# Designing a minibinder for a clostridial HSP20 family protein

A tryptophan stands out at this site on an HSP20 family protein from Clostridia, sitting in a helical stretch near a β-strand that offers backbone hydrogen bonds.

Target sequence: MTLLPKLWEEPFRLVSSIGNLLDNIDSEFGLWTGYGRTDIYEKDGKLYYEIELPGLKKEDIKARIEDNRLIVQGEIKRDVTINENNYLRMERRYGRFQKSFLLPEQVGEITDKDLEARFEDGVLKIALPLKESIRGKVIDIEIQ

Starting 68-residue minibinder: QELSEEDRELLEELVRYFEKNYDNFFIFFFDYDDGYVFIFFYYDDDGDDYYELFYIKNGKLYPFLYRR

The predicted pose of the binder on its target:
């Protein structure tokens, strides 16, 4: 059963029936929500973002800071040299994405020299400067 | 595949709406029929996650009321 190609070939007729489109997308939705999982942590006066972006090369990724937001964009491209009729199964999700994070107020002034980013093993690691700790002072509470 | 000027303007308006209303969100989009499907993922402070789906074709926006 070739569910995805069938959906592509008939979507125009189904677009006029929004209910059918929602039913199909909802059944597959769990496969879409897992891209770009992100850990954010504070270490040594910096704020780090570690974003999982499997299947990309670093040149496929754009990251910028705009209007107090960290914005990360990319595109997961299908190999166009493979004819669609040759797929026995096509489950990978292809398309473009954008993740947007509002920067916490503790992020300091950002200059070109303060920004660090690298992409290794499918993980984008971005470091931003902090003017003060986000977690604040740790005060242990003694239980009596 | 490039978005037309009309479709790009609609996408930019959608992005500005989500930036105004949500601290963190994730957009995924892909070709669908003769247009584009956009899925916006976000969550509230109660830990529930949400998504909304939009279809853009020929300078028109078709909202899908989708919640999880």

All structures and outcomes here are computed predictions, plausible but unconfirmed by measurement. Each trial modifies the parent, meaning the best design so far, and is compared with it.

1. What does Tyr51Lys do in the binder's third strand? It is expected to hurt and is dropped. The tyrosine rests against target Phe29, whereas the variant cannot be placed reliably. This parent may depend on that aromatic contact, but the cause is uncertain.

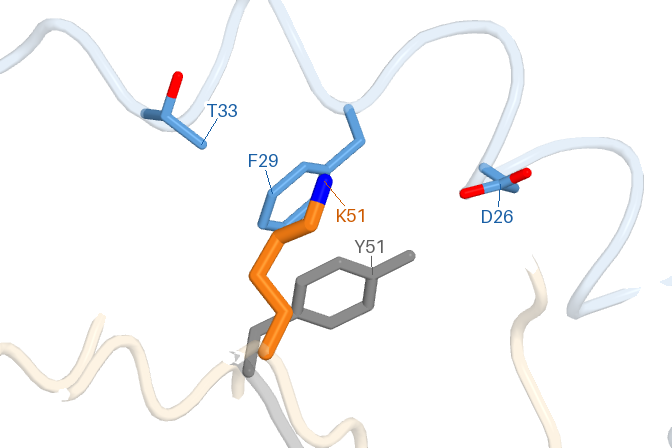
Tyr51Lys is overlaid on the parent's pose, with the old side chain gray, the new one orange and target Asp26, Phe29 and Thr33 blue. Here and below, any dashes link polar atoms that lie close in one sampled model; the description keeps to bonds found in a majority of the models.

2. How does Pro63Leu fare in the fourth strand? Predicted binding is about the same, so the parent stays. Proline has no steady partner, while leucine reaches target Trp8. Contacts with target Val15, Leu22 and Ile25 disappear elsewhere, perhaps cancelling the gain.

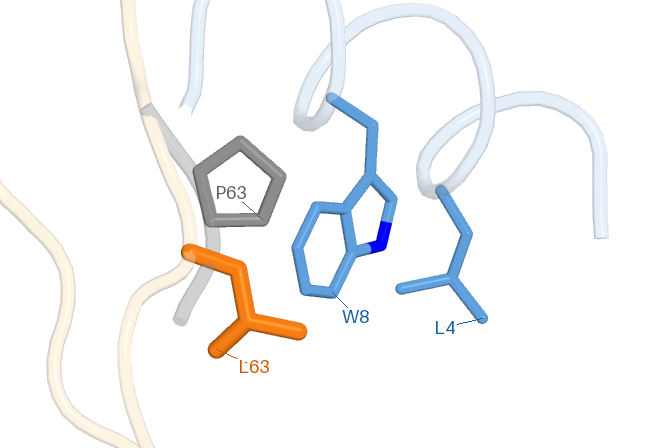
Pro63Leu is shown with target Leu4 and Trp8.

3. What follows from Phe29Trp + Phe64Leu, in the first strand and a loop? The pair is predicted to improve binding and is carried forward. Binder Trp29 keeps the backbone hydrogen bond and packing with target Arg96 and adds target Phe97. Leu64 retains target Ile18 and Leu22 but loses Leu21, and binder Tyr55 leaves target Val15. The larger ring's reach may explain the gain, though neither substitution is tested alone.

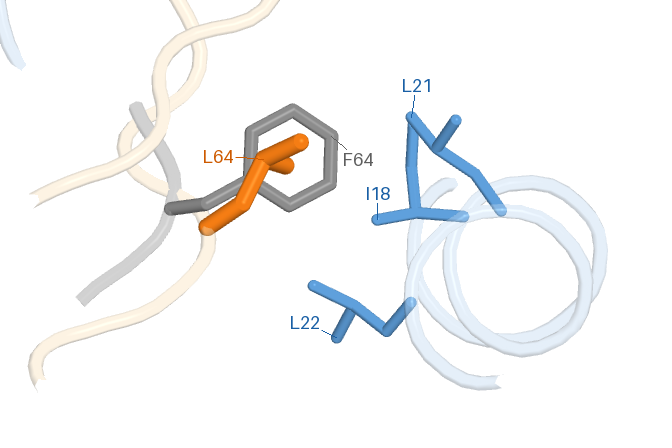
Phe64Leu is shown with target Ile18, Leu21 and Leu22.

4. What about Phe26Leu + Glu52Asp, in the first and third strands? Together they are expected to help, and both are kept. Leu26 preserves contacts with target Tyr35, Phe97 and Lys99 and adds Gly34, while Asp52 gives up glancing contacts with target Met1 and Leu3. Elsewhere, packing is redistributed and hydrogen bonds to target Leu102 and Asp26 disappear. Leucine may fit this spot more comfortably, but the credit cannot be divided.

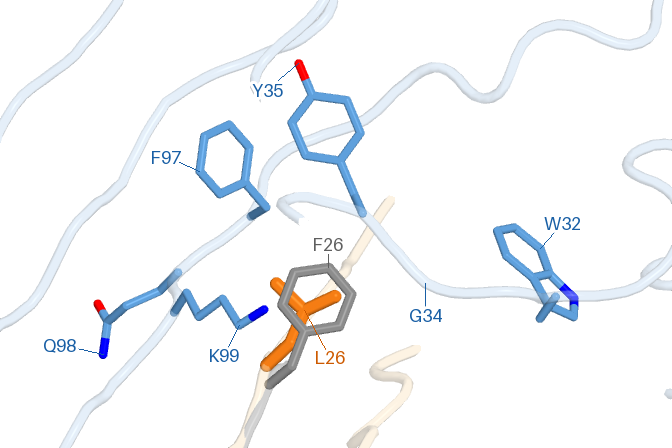
Phe26Leu appears among target Gly34, Tyr35, Phe97 and Lys99.

5. How does Phe28Val play out in the first strand? It is predicted to improve binding and gives the new parent. Phenylalanine touches target Trp32, Ile76, Arg93, Tyr94, Gly95 and Phe97, of which valine keeps only Trp32. However, the binder shifts, losing some other contacts and bringing its Phe30 against target Asn24, Ile25 and Glu28. The smaller side chain probably lets the sheet settle against the target's helix.

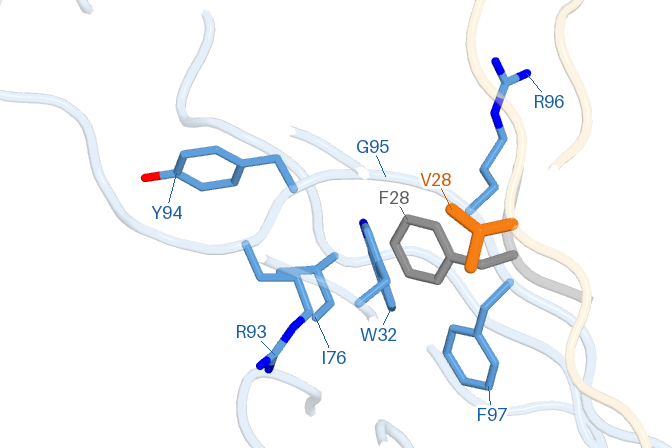
Phe28Val appears with target Trp32, Ile76 and Arg93 through Phe97.

6. What happens with Val28Phe + Trp29Phe, which restores two starting residues? A large impairment of binding is predicted, and the parent stands. Binder Phe28 regains most of its former partners but misses target Trp32, binder Phe29 loses target Phe97, and binder Phe30 leaves target Asn24 and Glu28. Trial 5 suggests that bulk at position 28 is partly responsible, while position 29's share is not isolated.

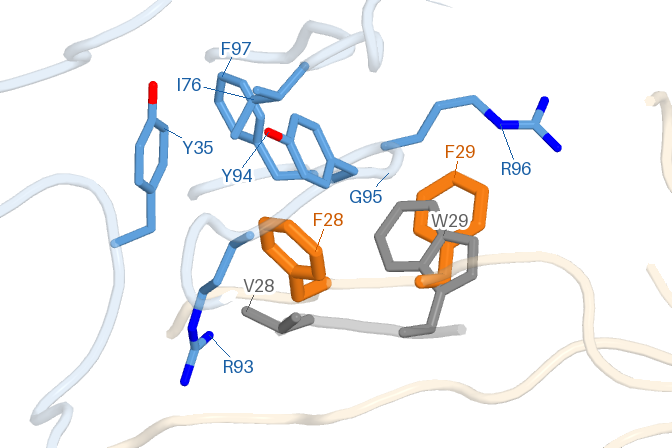
Val28Phe + Trp29Phe is drawn with target Tyr35, Ile76 and Arg93 through Phe97.

7. What is the effect of Phe41Trp in the second strand? It is expected to hurt and is discarded. Either ring lies against target Phe29, Trp32 and Thr33. Elsewhere, contacts form with target Asn24 and Ile25, and binder Ile39 loses target Glu28. These exchanges do not clearly explain the result, though tryptophan may be too bulky here.

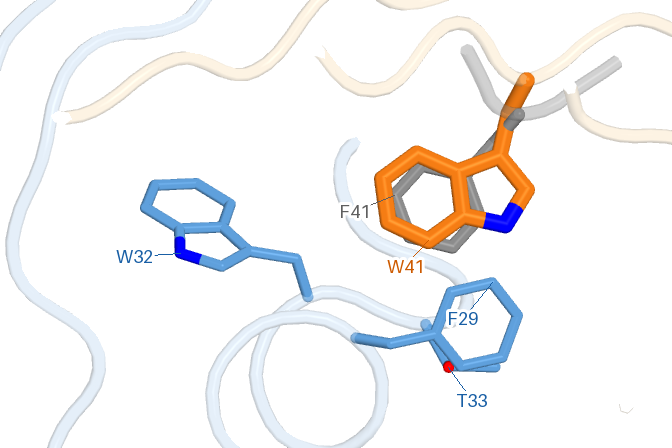
Phe41Trp is shown with target Phe29, Trp32 and Thr33.

8. Where does the loop substitution Leu65Ala lead? Little change in binding is expected, so leucine stays. Its packing against target Phe12 gives way to a light brush with Phe12 and Val15, while binder Tyr66 gains target Phe29 and other helix contacts lapse. The leucine's contact appears dispensable.

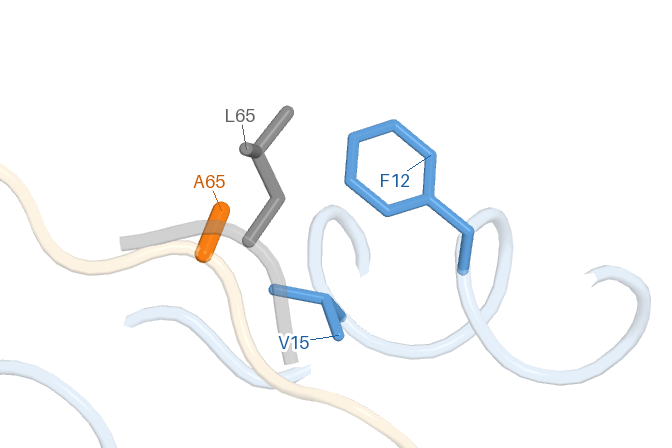
Leu65Ala appears with target Phe12 and Val15.

9. What comes of Phe18Gln + Phe54Pro, in the helix and third strand? The pair is predicted to impair binding and is set aside. Neither residue at position 18 steadily touches the target, while Pro54 loses the phenylalanine's contact with target Trp8. Gains elsewhere, including a salt bridge from binder Glu19 to target Arg69, come as binder Phe30 loses helix contacts. Proline may distort the strand, but either substitution could be responsible.

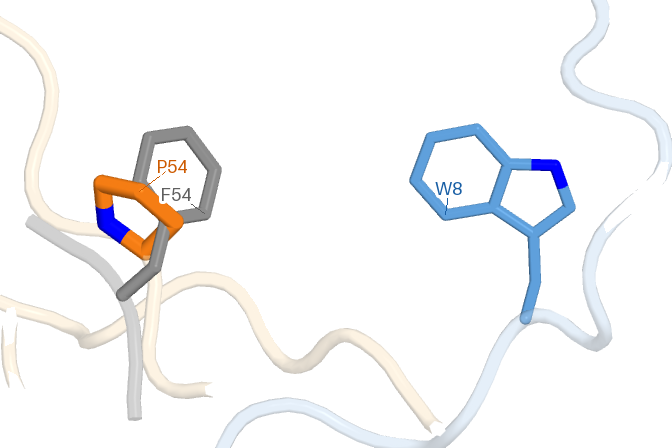
Phe54Pro is drawn with target Trp8.

10. How does the first strand take Val28Glu? This is expected to hurt greatly, so valine remains. The parent's valine sits against target Trp32, but no dependable arrangement emerges for the variant. A likely reason is the cost of burying a charge beside that aromatic ring.

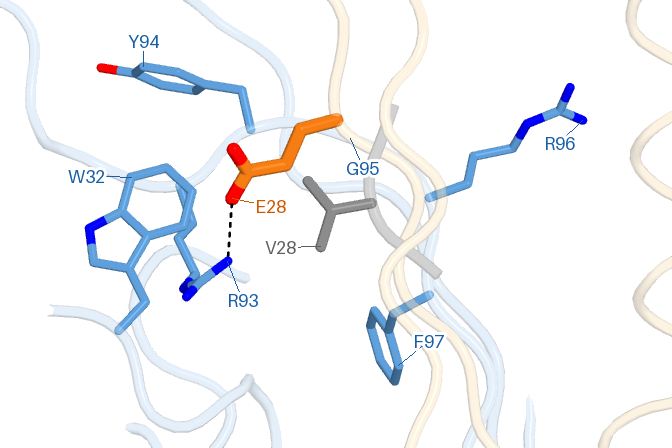
Val28Glu is shown with target Trp32 and Arg93 through Phe97.

11. What does Leu26Pro + Tyr62Trp do in the first and fourth strands? It is predicted to impair binding severely and is dropped. In the parent, Leu26 meets target Tyr35, Phe97 and Lys99, and Tyr62 meets target Leu14. The variant's placement is too uncertain to assign contacts. Proline lacks a backbone NH and could disrupt the strand that pairs with the target, although the tryptophan may contribute.

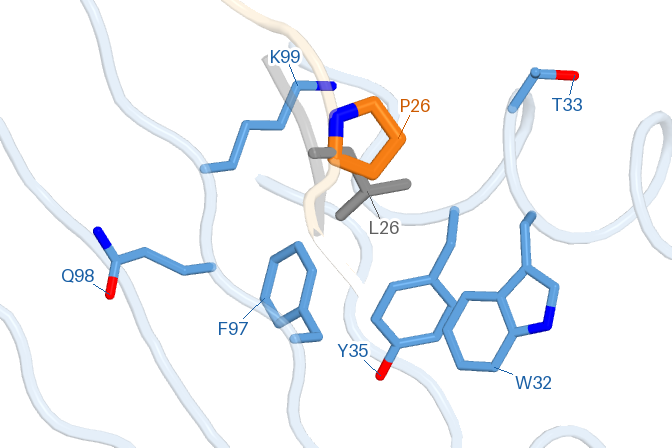
Leu26Pro appears among target Trp32, Tyr35, Phe97 and Lys99.

12. How does Tyr51Lys fare in the present parent? This time predicted binding is essentially unchanged, and tyrosine is retained. Lysine also lies against target Phe29, presumably through its hydrocarbon stem, while other contacts are traded. Comparison with trial 1 suggests that a substitution's cost depends on the rest of the interface.

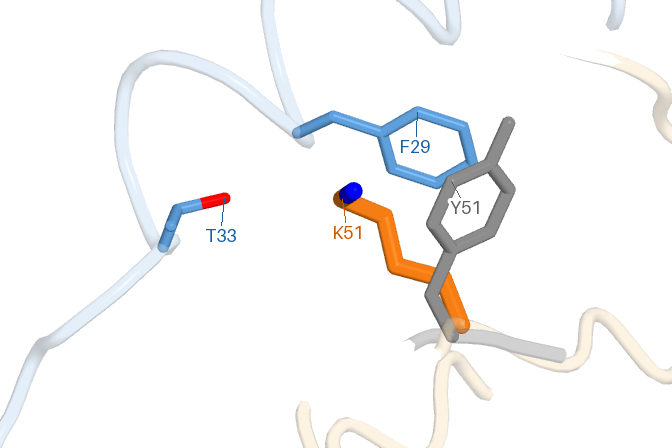
Tyr51Lys is drawn with target Phe29 and Thr33.

13. What about Tyr62Lys in the fourth strand? It is expected to make little difference and is not adopted. Tyrosine rests on target Leu14, whereas lysine only grazes target Glu10. The ring's contact seems to contribute little.

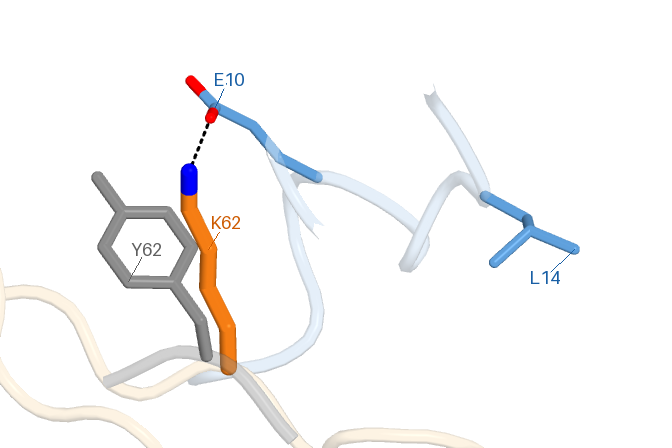
Tyr62Lys is shown with target Glu10 and Leu14.

14. What follows from Asp23Leu, in the loop before the first strand? It is expected to hurt badly, leaving the parent in place. Leucine keeps the backbone hydrogen bond and packing with target Leu102, but the backbone hydrogen bond to target Arg69 is lost. Aspartate may favor a loop shape that presents the backbone to arginine, and their opposite charges could also help.

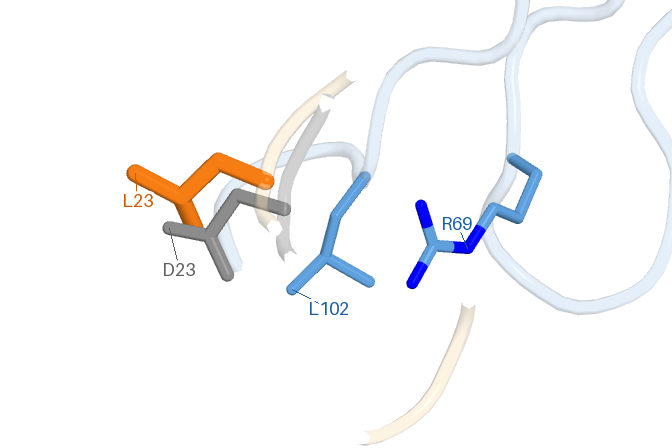
Asp23Leu appears with target Arg69 and Leu102.

15. What is the effect of Asn24Glu in the binder's first strand? It is predicted to improve binding and is carried forward. Glutamate keeps asparagine's contact with target Phe101 and adds both packing and a salt bridge with target Lys99. Its extra length and negative charge plausibly account for the gain.

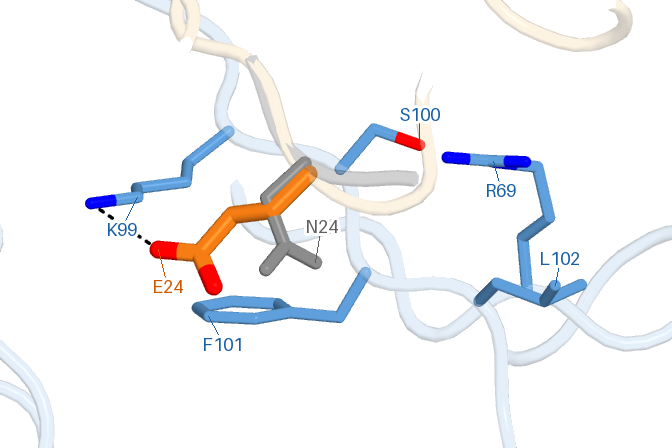
Asn24Glu is drawn with target Arg69 and Lys99 through Leu102.

16. How does Asp23Pro + Lys60Glu, in the loop and fourth strand, turn out? The pair is expected to hurt and is not kept. Pro23 preserves the backbone hydrogen bonds to target Arg69 and Leu102 but no longer nestles against Leu102. Position 60 has no steady partner before or after. A subtly altered loop would fit trial 14, but the charge reversal cannot be excluded as a cause.

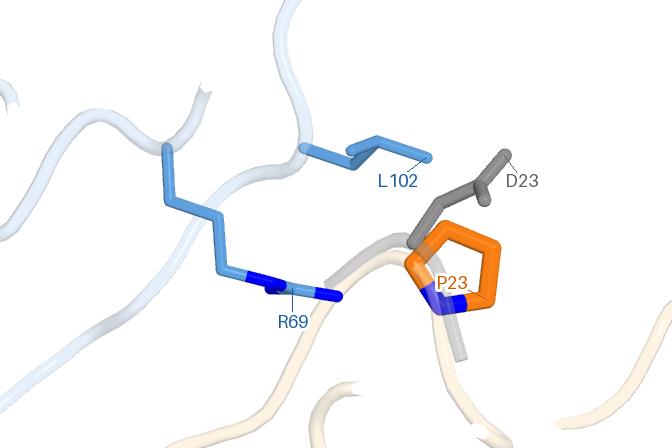
Asp23Pro is shown with target Arg69 and Leu102.

The best design overall comes from trial 15 and carries Asn24Glu + Phe26Leu + Phe28Val + Phe29Trp + Glu52Asp + Phe64Leu. It is predicted to bind far better than the starting design, and its interface is modelled with confidence.

Final sequence: QELSEEDRELLEELVRYFEKNYDEFLIVWFDYDDGYVFIFFYYDDDGDDYYDLFYIKNGKLYPLLYRR

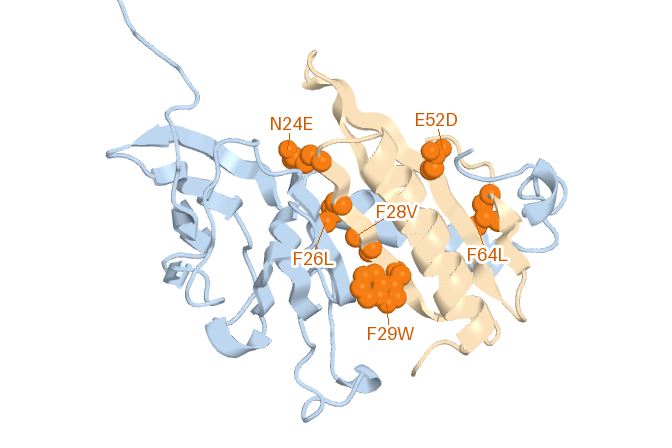
The whole final complex shows the target in pale blue and the binder in pale orange, with side chains that differ from the start as orange spheres.

Against this target, the predictions favor a binder strand that pairs with the target's own, with binder Asp23, Phe25 and Ile27 bonding backbone to backbone with target Leu102, Ser100 and Gln98. They prefer aspartate at binder position 23 near target Arg69, glutamate at 24 for target Lys99, and a small hydrophobic residue at 28 against target Trp32. Binder Leu26 and Trp29 both cover target Phe97, though their support comes from paired substitutions.

Across the sheet, the models favor hydrophobic side chains facing the target's helical stretch, notably binder Phe30 and Phe41. Binder positions 62, 63 and 65 look more tolerant, and tolerance at 51 depends on the parent. The predictions argue against phenylalanine or glutamate at 28, tryptophan at 41 and leucine at 23, and, less certainly, against proline at 23, 26 or 54.